A nanobody against glycine cleavage system protein H from Bacteroidota

Target sequence: MYYTAENEWIEYNGHNAFVGICKIKLSGTNGIQNVTFCDVLSSLEQGAVIAIFHYSRSSVEVYMPVDGKIVEVNKKLLDNPSLIARSDLESTWIVKISPNAPYKREGLLQLHQYKALKKKSQGTIHG

Starting nanobody (both chains numbered sequentially): QVQLVETGGGLVQPGGSLRLSCTASGFTFNQYFMTWYRQAPGKQRELVAVISLSGSNTNYTDSVRGRFTISRDNTKNMVYLQMNSLKPEDTAVYYCNVFSRNSWGQGTQVTVSS

In silico complex, binder last:
């Protein structure tokens, strides 16, 4: 599993990958009201917004971790967006993507790199 | 350089309508969510509406849902906000924006008053 500086995680599964968010990205947020997904079949670059979680006074943007195509959105989040706060991997994935080949590693962090980055950046993890 | 220019604001009576327009440049417009924000005097800027890349997915803050409609034209690099059934509490400066950018236009003033 790899991570972004913006608190997304990516887990490769064959030709596809699942994308979700780390729980720290939801720190200081309360009462997720709904989610807006990107369009399925969109080809998006690293750093593009792929989903927005809406709160009463704020929002949290989820960013594309690598260049690729959106294959599927987790429609369970349309009915119950609070599922994103669970620890279960199935209930926490947001989109399934088909990464562009060859796979880019730029901007992806291994767990130890991610943890080291967050020690230096406390208080900026949620936007 | 990202540039965003909002137009279409004005003075309108309660129950009236306005259509805001935003011209965007300096980025690949059809690759980004577009948004409308508003800021009333003495308040923080708040999200009003959001639209996905193709326009097929939209969302709204609760106070405007059913009254406002966001749309976009990717051939003209424009985003719109149709505002119906306007209320005094909709009085604010309205801004369009693209996520992950700290570039803001001057906005357009909407005033709803008798």
């Amino acid at each position: 599993m790899y991570y972004t500086a913006e608190n997304e995680w990516i887990e490769y599964n064959g030709h596809n990958a699942f994308v979700g968010i780390c729980k720290i990205k939801l720190s200081g947020t309360n009462g997720i009201q709904n989610v807006t997904f990107c369009d399925v079949l969109s080809s998006l670059e690293q750093g593009a917004v792929i989903a927005i979680f809406h709160y009463s006074r704020s929002s949290v943007e989820v960013y594309m971790p690598v260049d690729g195509k959106i294959v599927e959105v987790n429609k369970k989040l349309l009915d119950n967006p609070s599922l994103i706060a669970r620890s279960d991997l199935e209930s926490t994935w947001i989109v399934k993507i088909s990464p562009n080949a060859p796979y880019k590693r730029e901007g992806l962090l291994q767990l130890h790199q991610y943890k080291a980055l967050k020690k230096k950046s406390q208080g900026t993890i949620h936007g | 350089q990202v540039q965003l220019v909002e137009t279409g604001g004005g003075l309108v009576q309660p129950g009236g309508s306005l259509r805001l327009s935003c011209t965007a440049s300096g980025f690949t417009f059809n690759q980004y969510f577009m948004t409308w924000y508003r800021q009333a005097p003495g308040k923080q800027r708040e999200l009003v509406a959001v639209i996905s890349l193709s326009g097929s997915n939209t969302n709204y803050t609760d106070s405007v849902r059913g009254r406002f409609t966001i749309s976009r034209d990717n051939t003209k690099n424009m985003v719109y906000l149709q505002m119906n059934s306007l209320k005094p509490e909709d009085t604010a400066v309205y801004y369009c924006n693209v996520f992950s950018r700290n570039s803001w236009g001057q906005g357009t003033q909407v005033t709803v008053s008798s």

Structures and binding effects alike were computed, and none was measured.

1. The first mutant carried V50Y, L53M, T58Q and N59M in the binder's CDR2. V50 had packed against target T36, and N59 had hydrogen-bonded to T36 while leaning on target H54. L53 had only grazed the target, and T58 had no steady contact. The swaps seemed to hurt predicted binding badly. No reliable complex emerged, so the starting design remained the template. Tyrosine may have crowded T36, and methionine could not replace the amide's hydrogen bond.

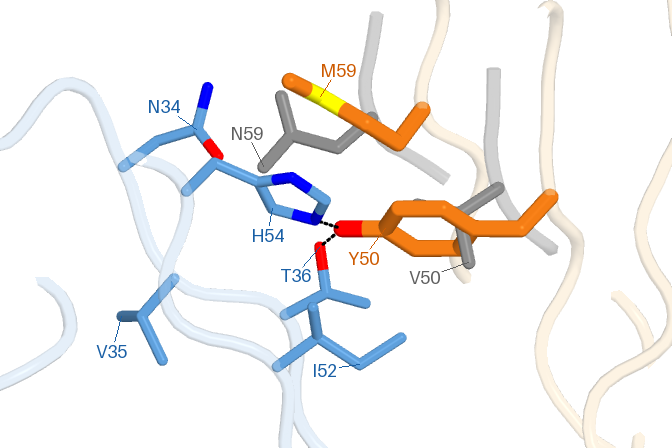
V50Y and N59M near target T36 and H54, with old side chains gray, new ones orange and target residues blue. Only one of the repeated predictions is pictured each time, with dashes for its possible hydrogen bonds; the text follows the consensus of the predictions, so the two can differ.

2. Next came F33E, S52D, F99Y and S100P. F33 in CDR1 had rested on target F37, C38, V49, I50 and I52, and S52 had hydrogen-bonded to target D39. In CDR3, F99 had covered target V49, I52 and E61, and S100 had bonded to target Y63. The predicted consequence was a large loss, with no dependable pose. Plausible causes included a charge on a hydrophobic patch, an aspartate facing D39 and a proline constraining CDR3.

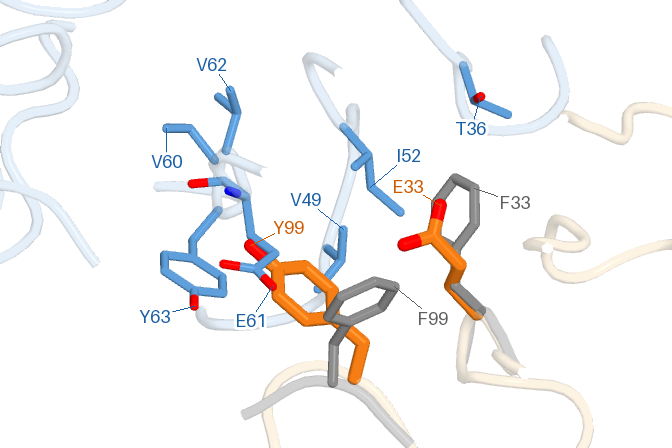
F33E and F99Y with target V49, I52, E61 and Y63.

3. S56G and S100G removed two hydroxyls that had bonded to target D39 and Y63, respectively. According to the structural model, binding was about the same, and the template was kept. G56 reached D39 through its backbone, while G100 only brushed target E61. Binder N59 also slipped off target H54, and binder F99 off target V49. Neither hydroxyl appeared essential.

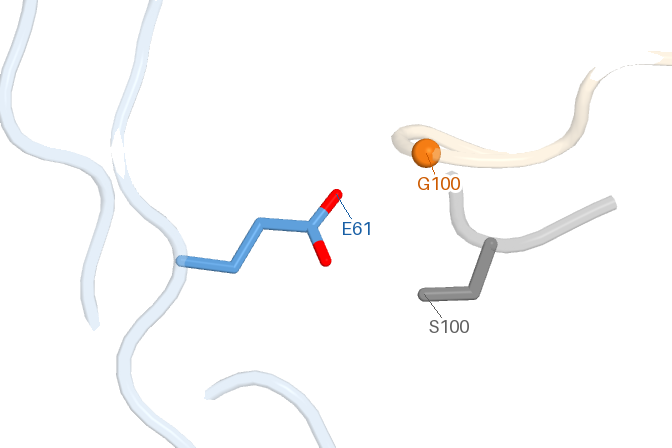
S100G beside target E61.

4. G55M and N59I replaced a glycine that had skimmed target D39 and the asparagine that had contacted target T36 and H54. Modelled engagement of the target waned sharply, and the mutant found no convincing pose. Isoleucine could not hydrogen-bond to T36, although losing glycine's flexibility might also have disturbed the loop.

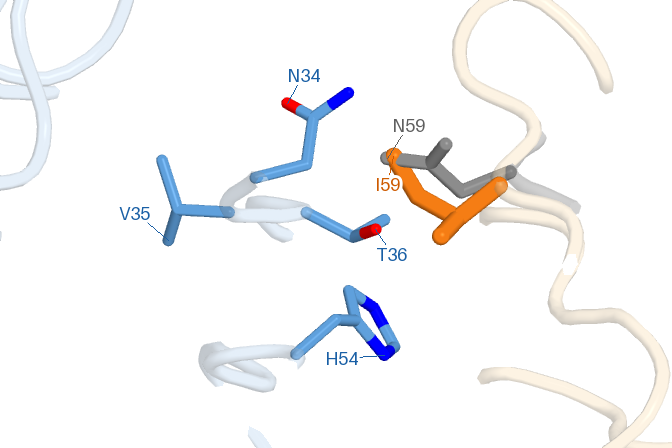
N59I near target N34, V35, T36 and H54.

5. S52G and S100Y altered the serines bonded to target D39 and Y63, respectively. With these swapped in, the nanobody ended up a far weaker predicted binder. No trustworthy complex was available to show why. Glycine may have loosened CDR2, or the rigid tyrosine ring may have fitted poorly beside Y63.

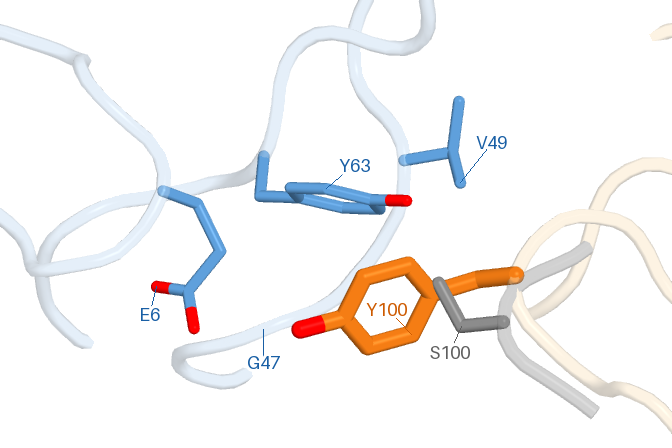
S100Y with target E6, G47, V49 and Y63.

6. F99A and S100R changed the CDR3 ring lying on target V49, I52 and E61 and the serine bonded to target Y63. Set against the template, the mutant was predicted to bind tighter, and it became the new template. A99 barely reached the ring's former partners. R100, however, packed against target G47 and Y63, hydrogen-bonded to the G47 backbone and used its own backbone to bond to E61. Arginine's reach may have suited this acidic edge, and alanine may have let the loop settle, but the two effects were not separated.

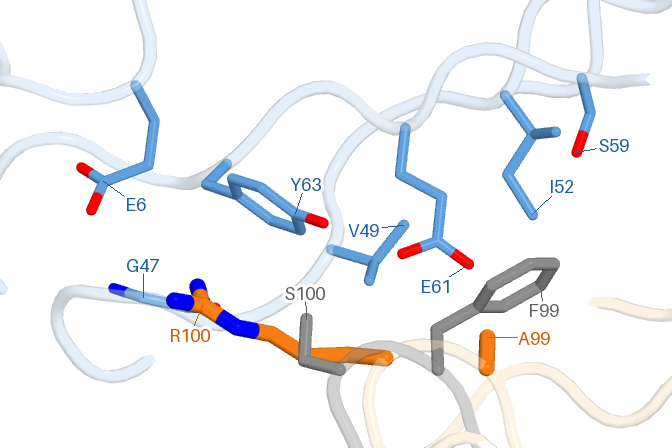
F99A and S100R with target G47, V49, I52, E61 and Y63.

7. S52A and L53F changed two residues bonded to target D39, S52 through its side chain and L53 through its backbone. The pair seemed not to matter for predicted binding and was not carried forward. F53 packed against target C38, S42 and L44, while A52 made only glancing contacts. Binder N57 also lost its bond to D39. The added packing may have offset the lost hydrogen bonds.

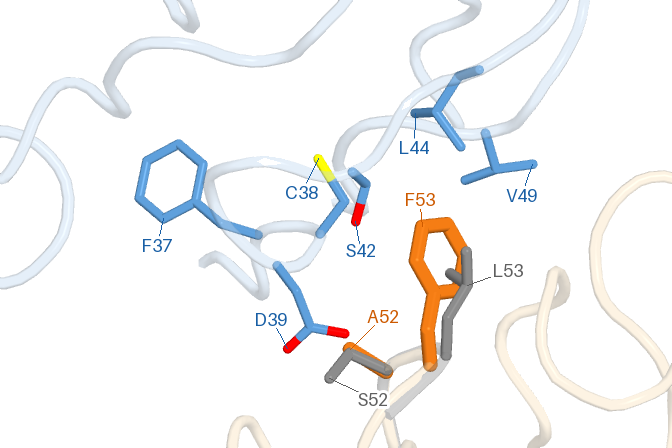
S52A and L53F with target C38, D39, S42 and L44.

8. F33R and S56F replaced the ring seated on target T36, F37, C38, V49, I50 and I52 and a serine bonded to target D39. For complex formation, the computed result was a heavy loss, and no pose could be relied on. Arginine probably suited the largely nonpolar patch poorly, though a new ring near D39 could have contributed.

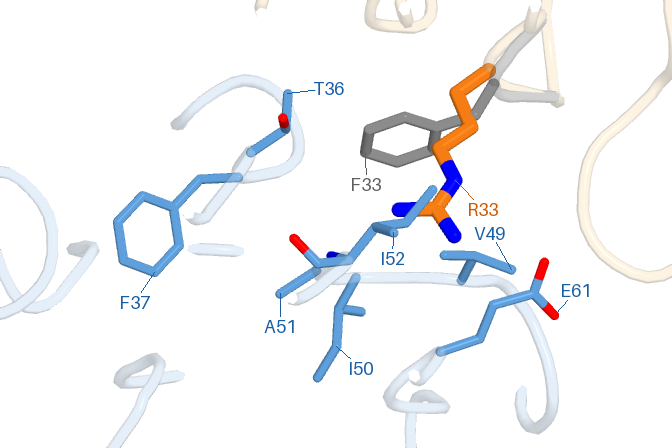
F33R with target T36, F37, V49, I50 and I52.

9. This mutant combined N30S, S52A, A99Y and R100T. N30 had made no lasting contact, S52 had bonded to target D39, A99 had grazed target V49, I52 and E61, and R100 had engaged target G47, E61 and Y63. The model indicated greatly decreased binding, with no settled pose. S52A had been tolerated in mutant 7, so suspicion fell on CDR3, where tyrosine added bulk and branched threonine may have constrained the backbone.

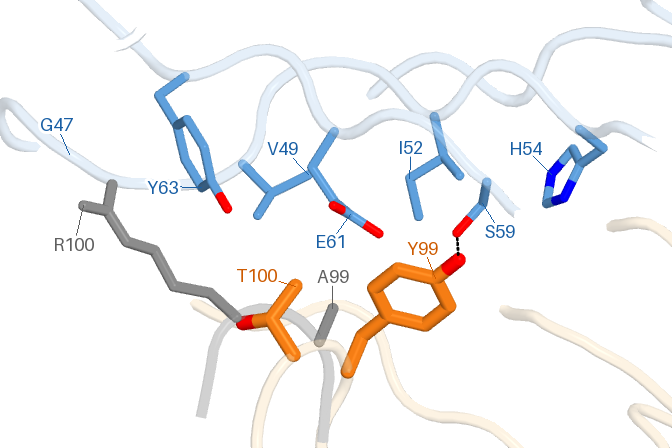
A99Y and R100T with target G47, V49, I52, E61 and Y63.

10. F33I and N57Y changed the ring on the target's hydrophobic patch and an asparagine bonded to target D39 and the backbone of target F37. Predicted engagement fell steeply, leaving no credible complex. Isoleucine was nonpolar but lacked the ring's broad face, and tyrosine was probably too long to reproduce the amide's bonds. Either could have been responsible.

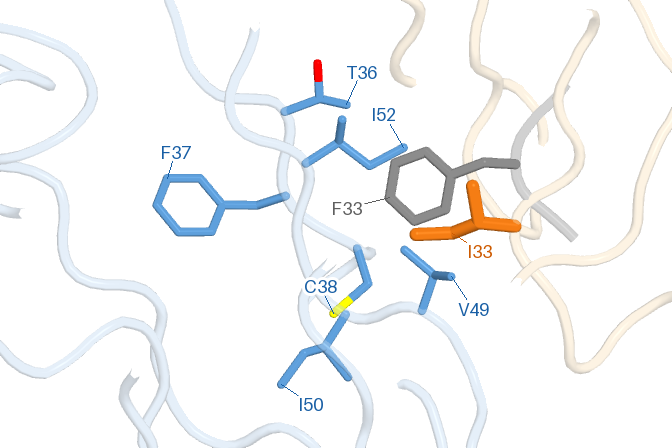
F33I with target F37, C38, V49, I50 and I52.

11. N59D and R100S came next. In this template, N59 had bonded to target T36 and the backbone of target V35, while R100 had contacted target G47, E61 and Y63. Swapping both gave a much weaker predicted binder with no reliable pose. The starting design had formed a complex with S100, albeit next to F99, which made N59D the likelier cause. Aspartate kept asparagine's shape but added a charge and lost its hydrogen-bond donor.

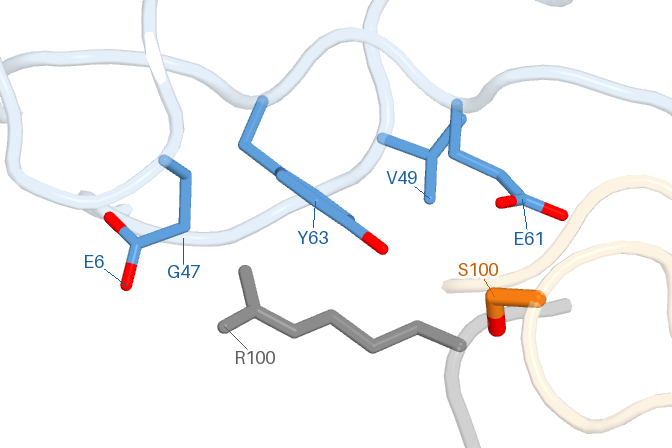
R100S with target E6, G47, E61 and Y63.

12. F33D, L53I, N59S and A99Q touched all three loops. F33 had covered the target's hydrophobic patch, the L53 backbone had bonded to target D39, N59 had bonded to target V35 and T36, and A99 had lightly touched target V49, I52 and E61. Compared with the template, the mutant was expected to bind far more weakly. Its placement was uncertain. A carboxylate on the nonpolar patch was the obvious suspect, and serine may have been too short to replace N59.

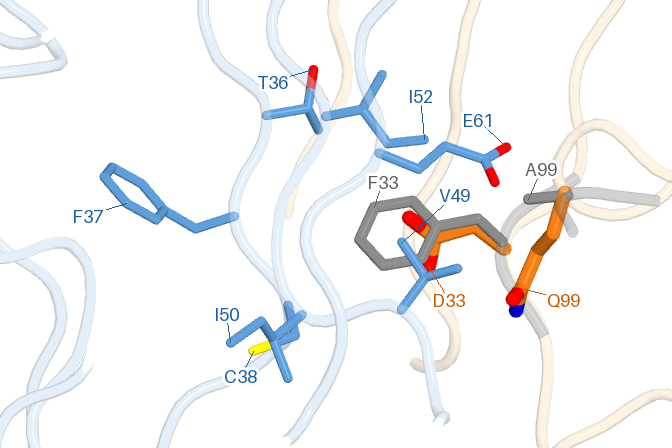
F33D and A99Q with target F37, V49, I50, I52 and E61.

13. F33L, S54L, N57Q and N59F replaced the CDR1 ring on the target's hydrophobic patch and three polar CDR2 residues. S54 and N57 had bonded to target D39, N57 also to the target F37 backbone, and N59 to target V35 and T36. These swaps appeared very harmful to predicted binding, and no dependable complex formed. Leucine and phenylalanine offered no side-chain hydrogen bonds, and glutamine moved the amide outward, so several anchors probably failed together.

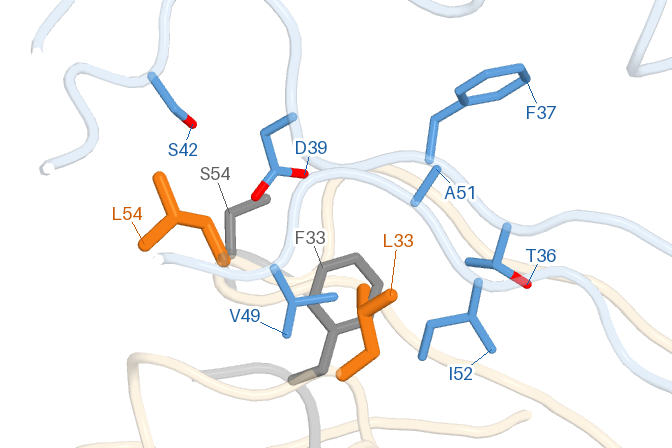
F33L and S54L with target F37, D39, S42, V49 and I52.

14. This mutant carried S52A, G55N, S56I and R100G. Both serines had bonded to target D39, G55 had made no steady contact, and R100 had engaged target G47, E61 and Y63. The modelled consequence was a gain, and all four swaps entered the template. A52 and I56 only brushed the target, N55 stayed clear, and G100 kept the backbone bond to E61. Binder L53 now packed against target C38 and L44, and binder F33 reached target A51, while binder N57 lost its bond to the target F37 backbone. The swapped residues' own contacts did not explain the gain; CDR2 may have settled into a better fit.

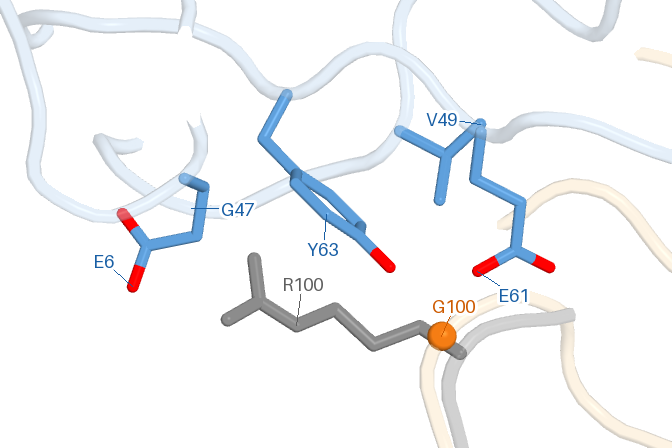
R100G with target E6, G47, E61 and Y63.

15. L53F and G100R enlarged a leucine resting on target C38 and L44 and a glycine whose backbone had bonded to target E61. According to the model, binding increased, and this mutant became the template. F53 spread across target C38, D39, S42 and L44. R100 kept the E61 bond and packed against target Y63. Binder N57 came to rest on target F37, while binder F33 left target A51. Broader packing probably helped, although neither swap could be credited alone, and L53F had brought no net gain alongside S52A in mutant 7.

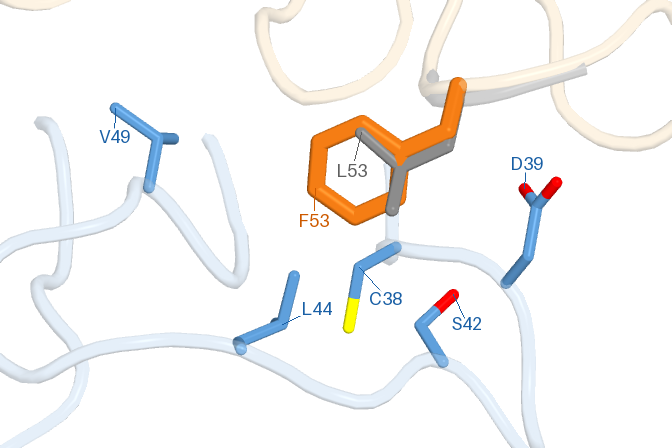
L53F with target C38, D39, S42 and L44.

16. Y32R and T58K put positive charges at two binder positions that had lacked steady target contacts. Predicted engagement persisted essentially unchanged, so the template stayed. R32 remained out of contact, and K58 just reached target T36. Elsewhere, binder Q31 bonded to the target S43 backbone, binder A99 packed against target V49, and binder R100 formed a salt bridge with target E6. The contacts did not reveal why these additions brought no benefit.

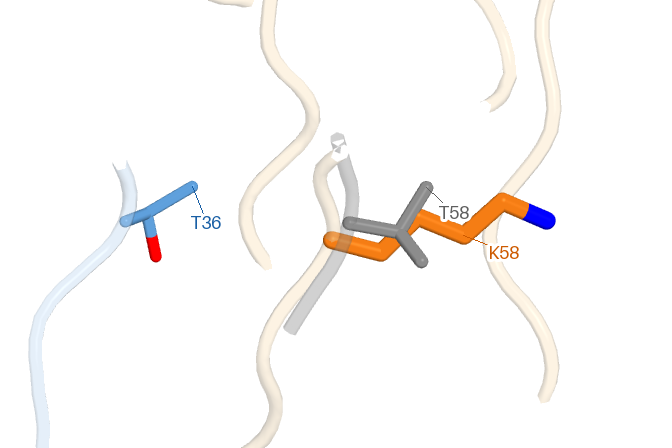
T58K beside target T36.

17. V50A and T58L changed a valine packed against target T36 and H54 and a threonine with no regular partner. With them swapped in, the nanobody was a weaker predicted binder and was set aside. A50 kept T36 but lost H54, L58 grazed T36, and binder N59 lost its bond to T36. New contacts from binder F33, Y37 and A52 to target A51, S59 and C38, respectively, did not compensate. Alanine probably underfilled the space beside T36 and H54.

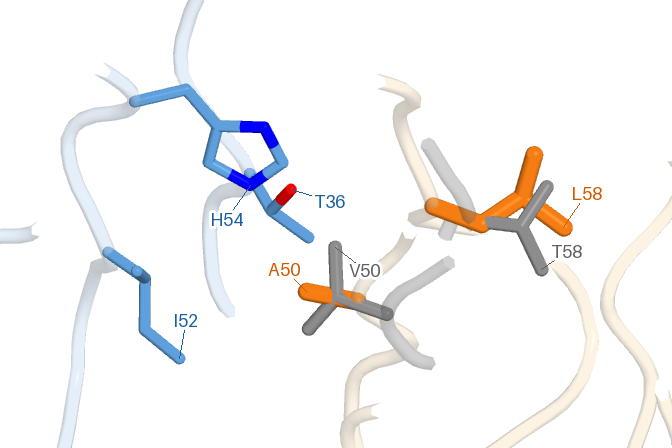
V50A and T58L with target T36, I52 and H54.

18. F33Y and S54D added a hydroxyl to the ring on the target's hydrophobic patch and replaced a serine bonded to target D39 through both backbone and side chain. Relative to the template, the mutant was predicted to bind far more weakly, without a convincing pose. D54 probably repelled D39, and the tyrosine hydroxyl may have been buried without a partner.

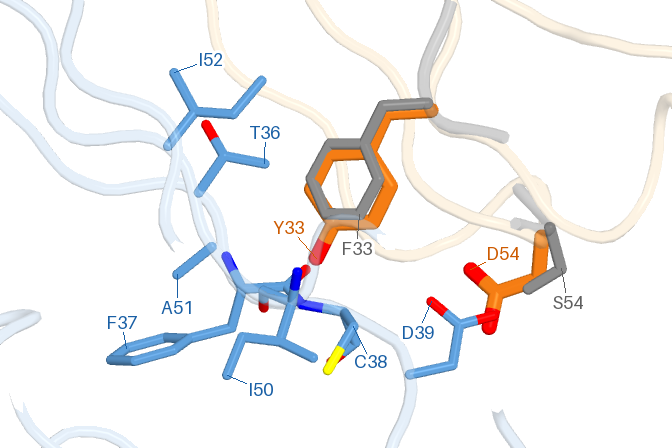
F33Y and S54D with target F37, C38, D39, I50 and I52.

The best design was mutant 15, which carried S52A, L53F, G55N, S56I, F99A and S100R. Its interface was confidently modelled, and it was predicted to bind far better than the starting nanobody.

Final sequence: QVQLVETGGGLVQPGGSLRLSCTASGFTFNQYFMTWYRQAPGKQRELVAVIAFSNINTNYTDSVRGRFTISRDNTKNMVYLQMNSLKPEDTAVYYCNVARRNSWGQGTQVTVSS

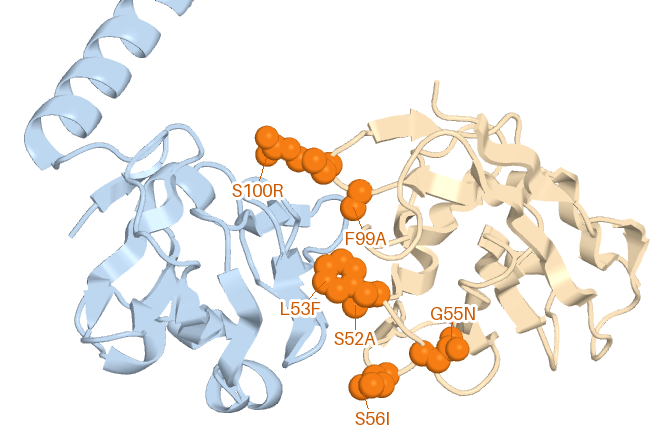
The final complex, with the target pale blue, the binder pale orange and side chains that differ from the start as orange spheres.

The predictions favored phenylalanine at binder position 33, covering target T36, F37, C38, V49, I50 and I52. They also favored small polar side chains in the binder's CDR2: S54 and N57 bonded to target D39, and N59 to target N34, V35 and T36. Every mutant that altered one of these four positions fared far worse, though always with other swaps present. Medium-sized nonpolar residues suited the neighboring strands, with binder V50 on target T36 and H54 and framework L47 on H54. Binder F53 suited the surface around target C38, S42 and L44.

In CDR3, the predictions favored a small residue at 99, followed by one whose backbone could bond to target E61. Glycine served at 100, and arginine added packing on target Y63. The binder's hydroxyls at 52 and 56 were dispensable, and positions 32, 55 and 58 accepted other polar residues. The changes to avoid, on these predictions, were charge or reshaping at binder 33, acidic residues facing target D39, loss of the amides at 57 and 59, and a much larger or smaller side chain at 50.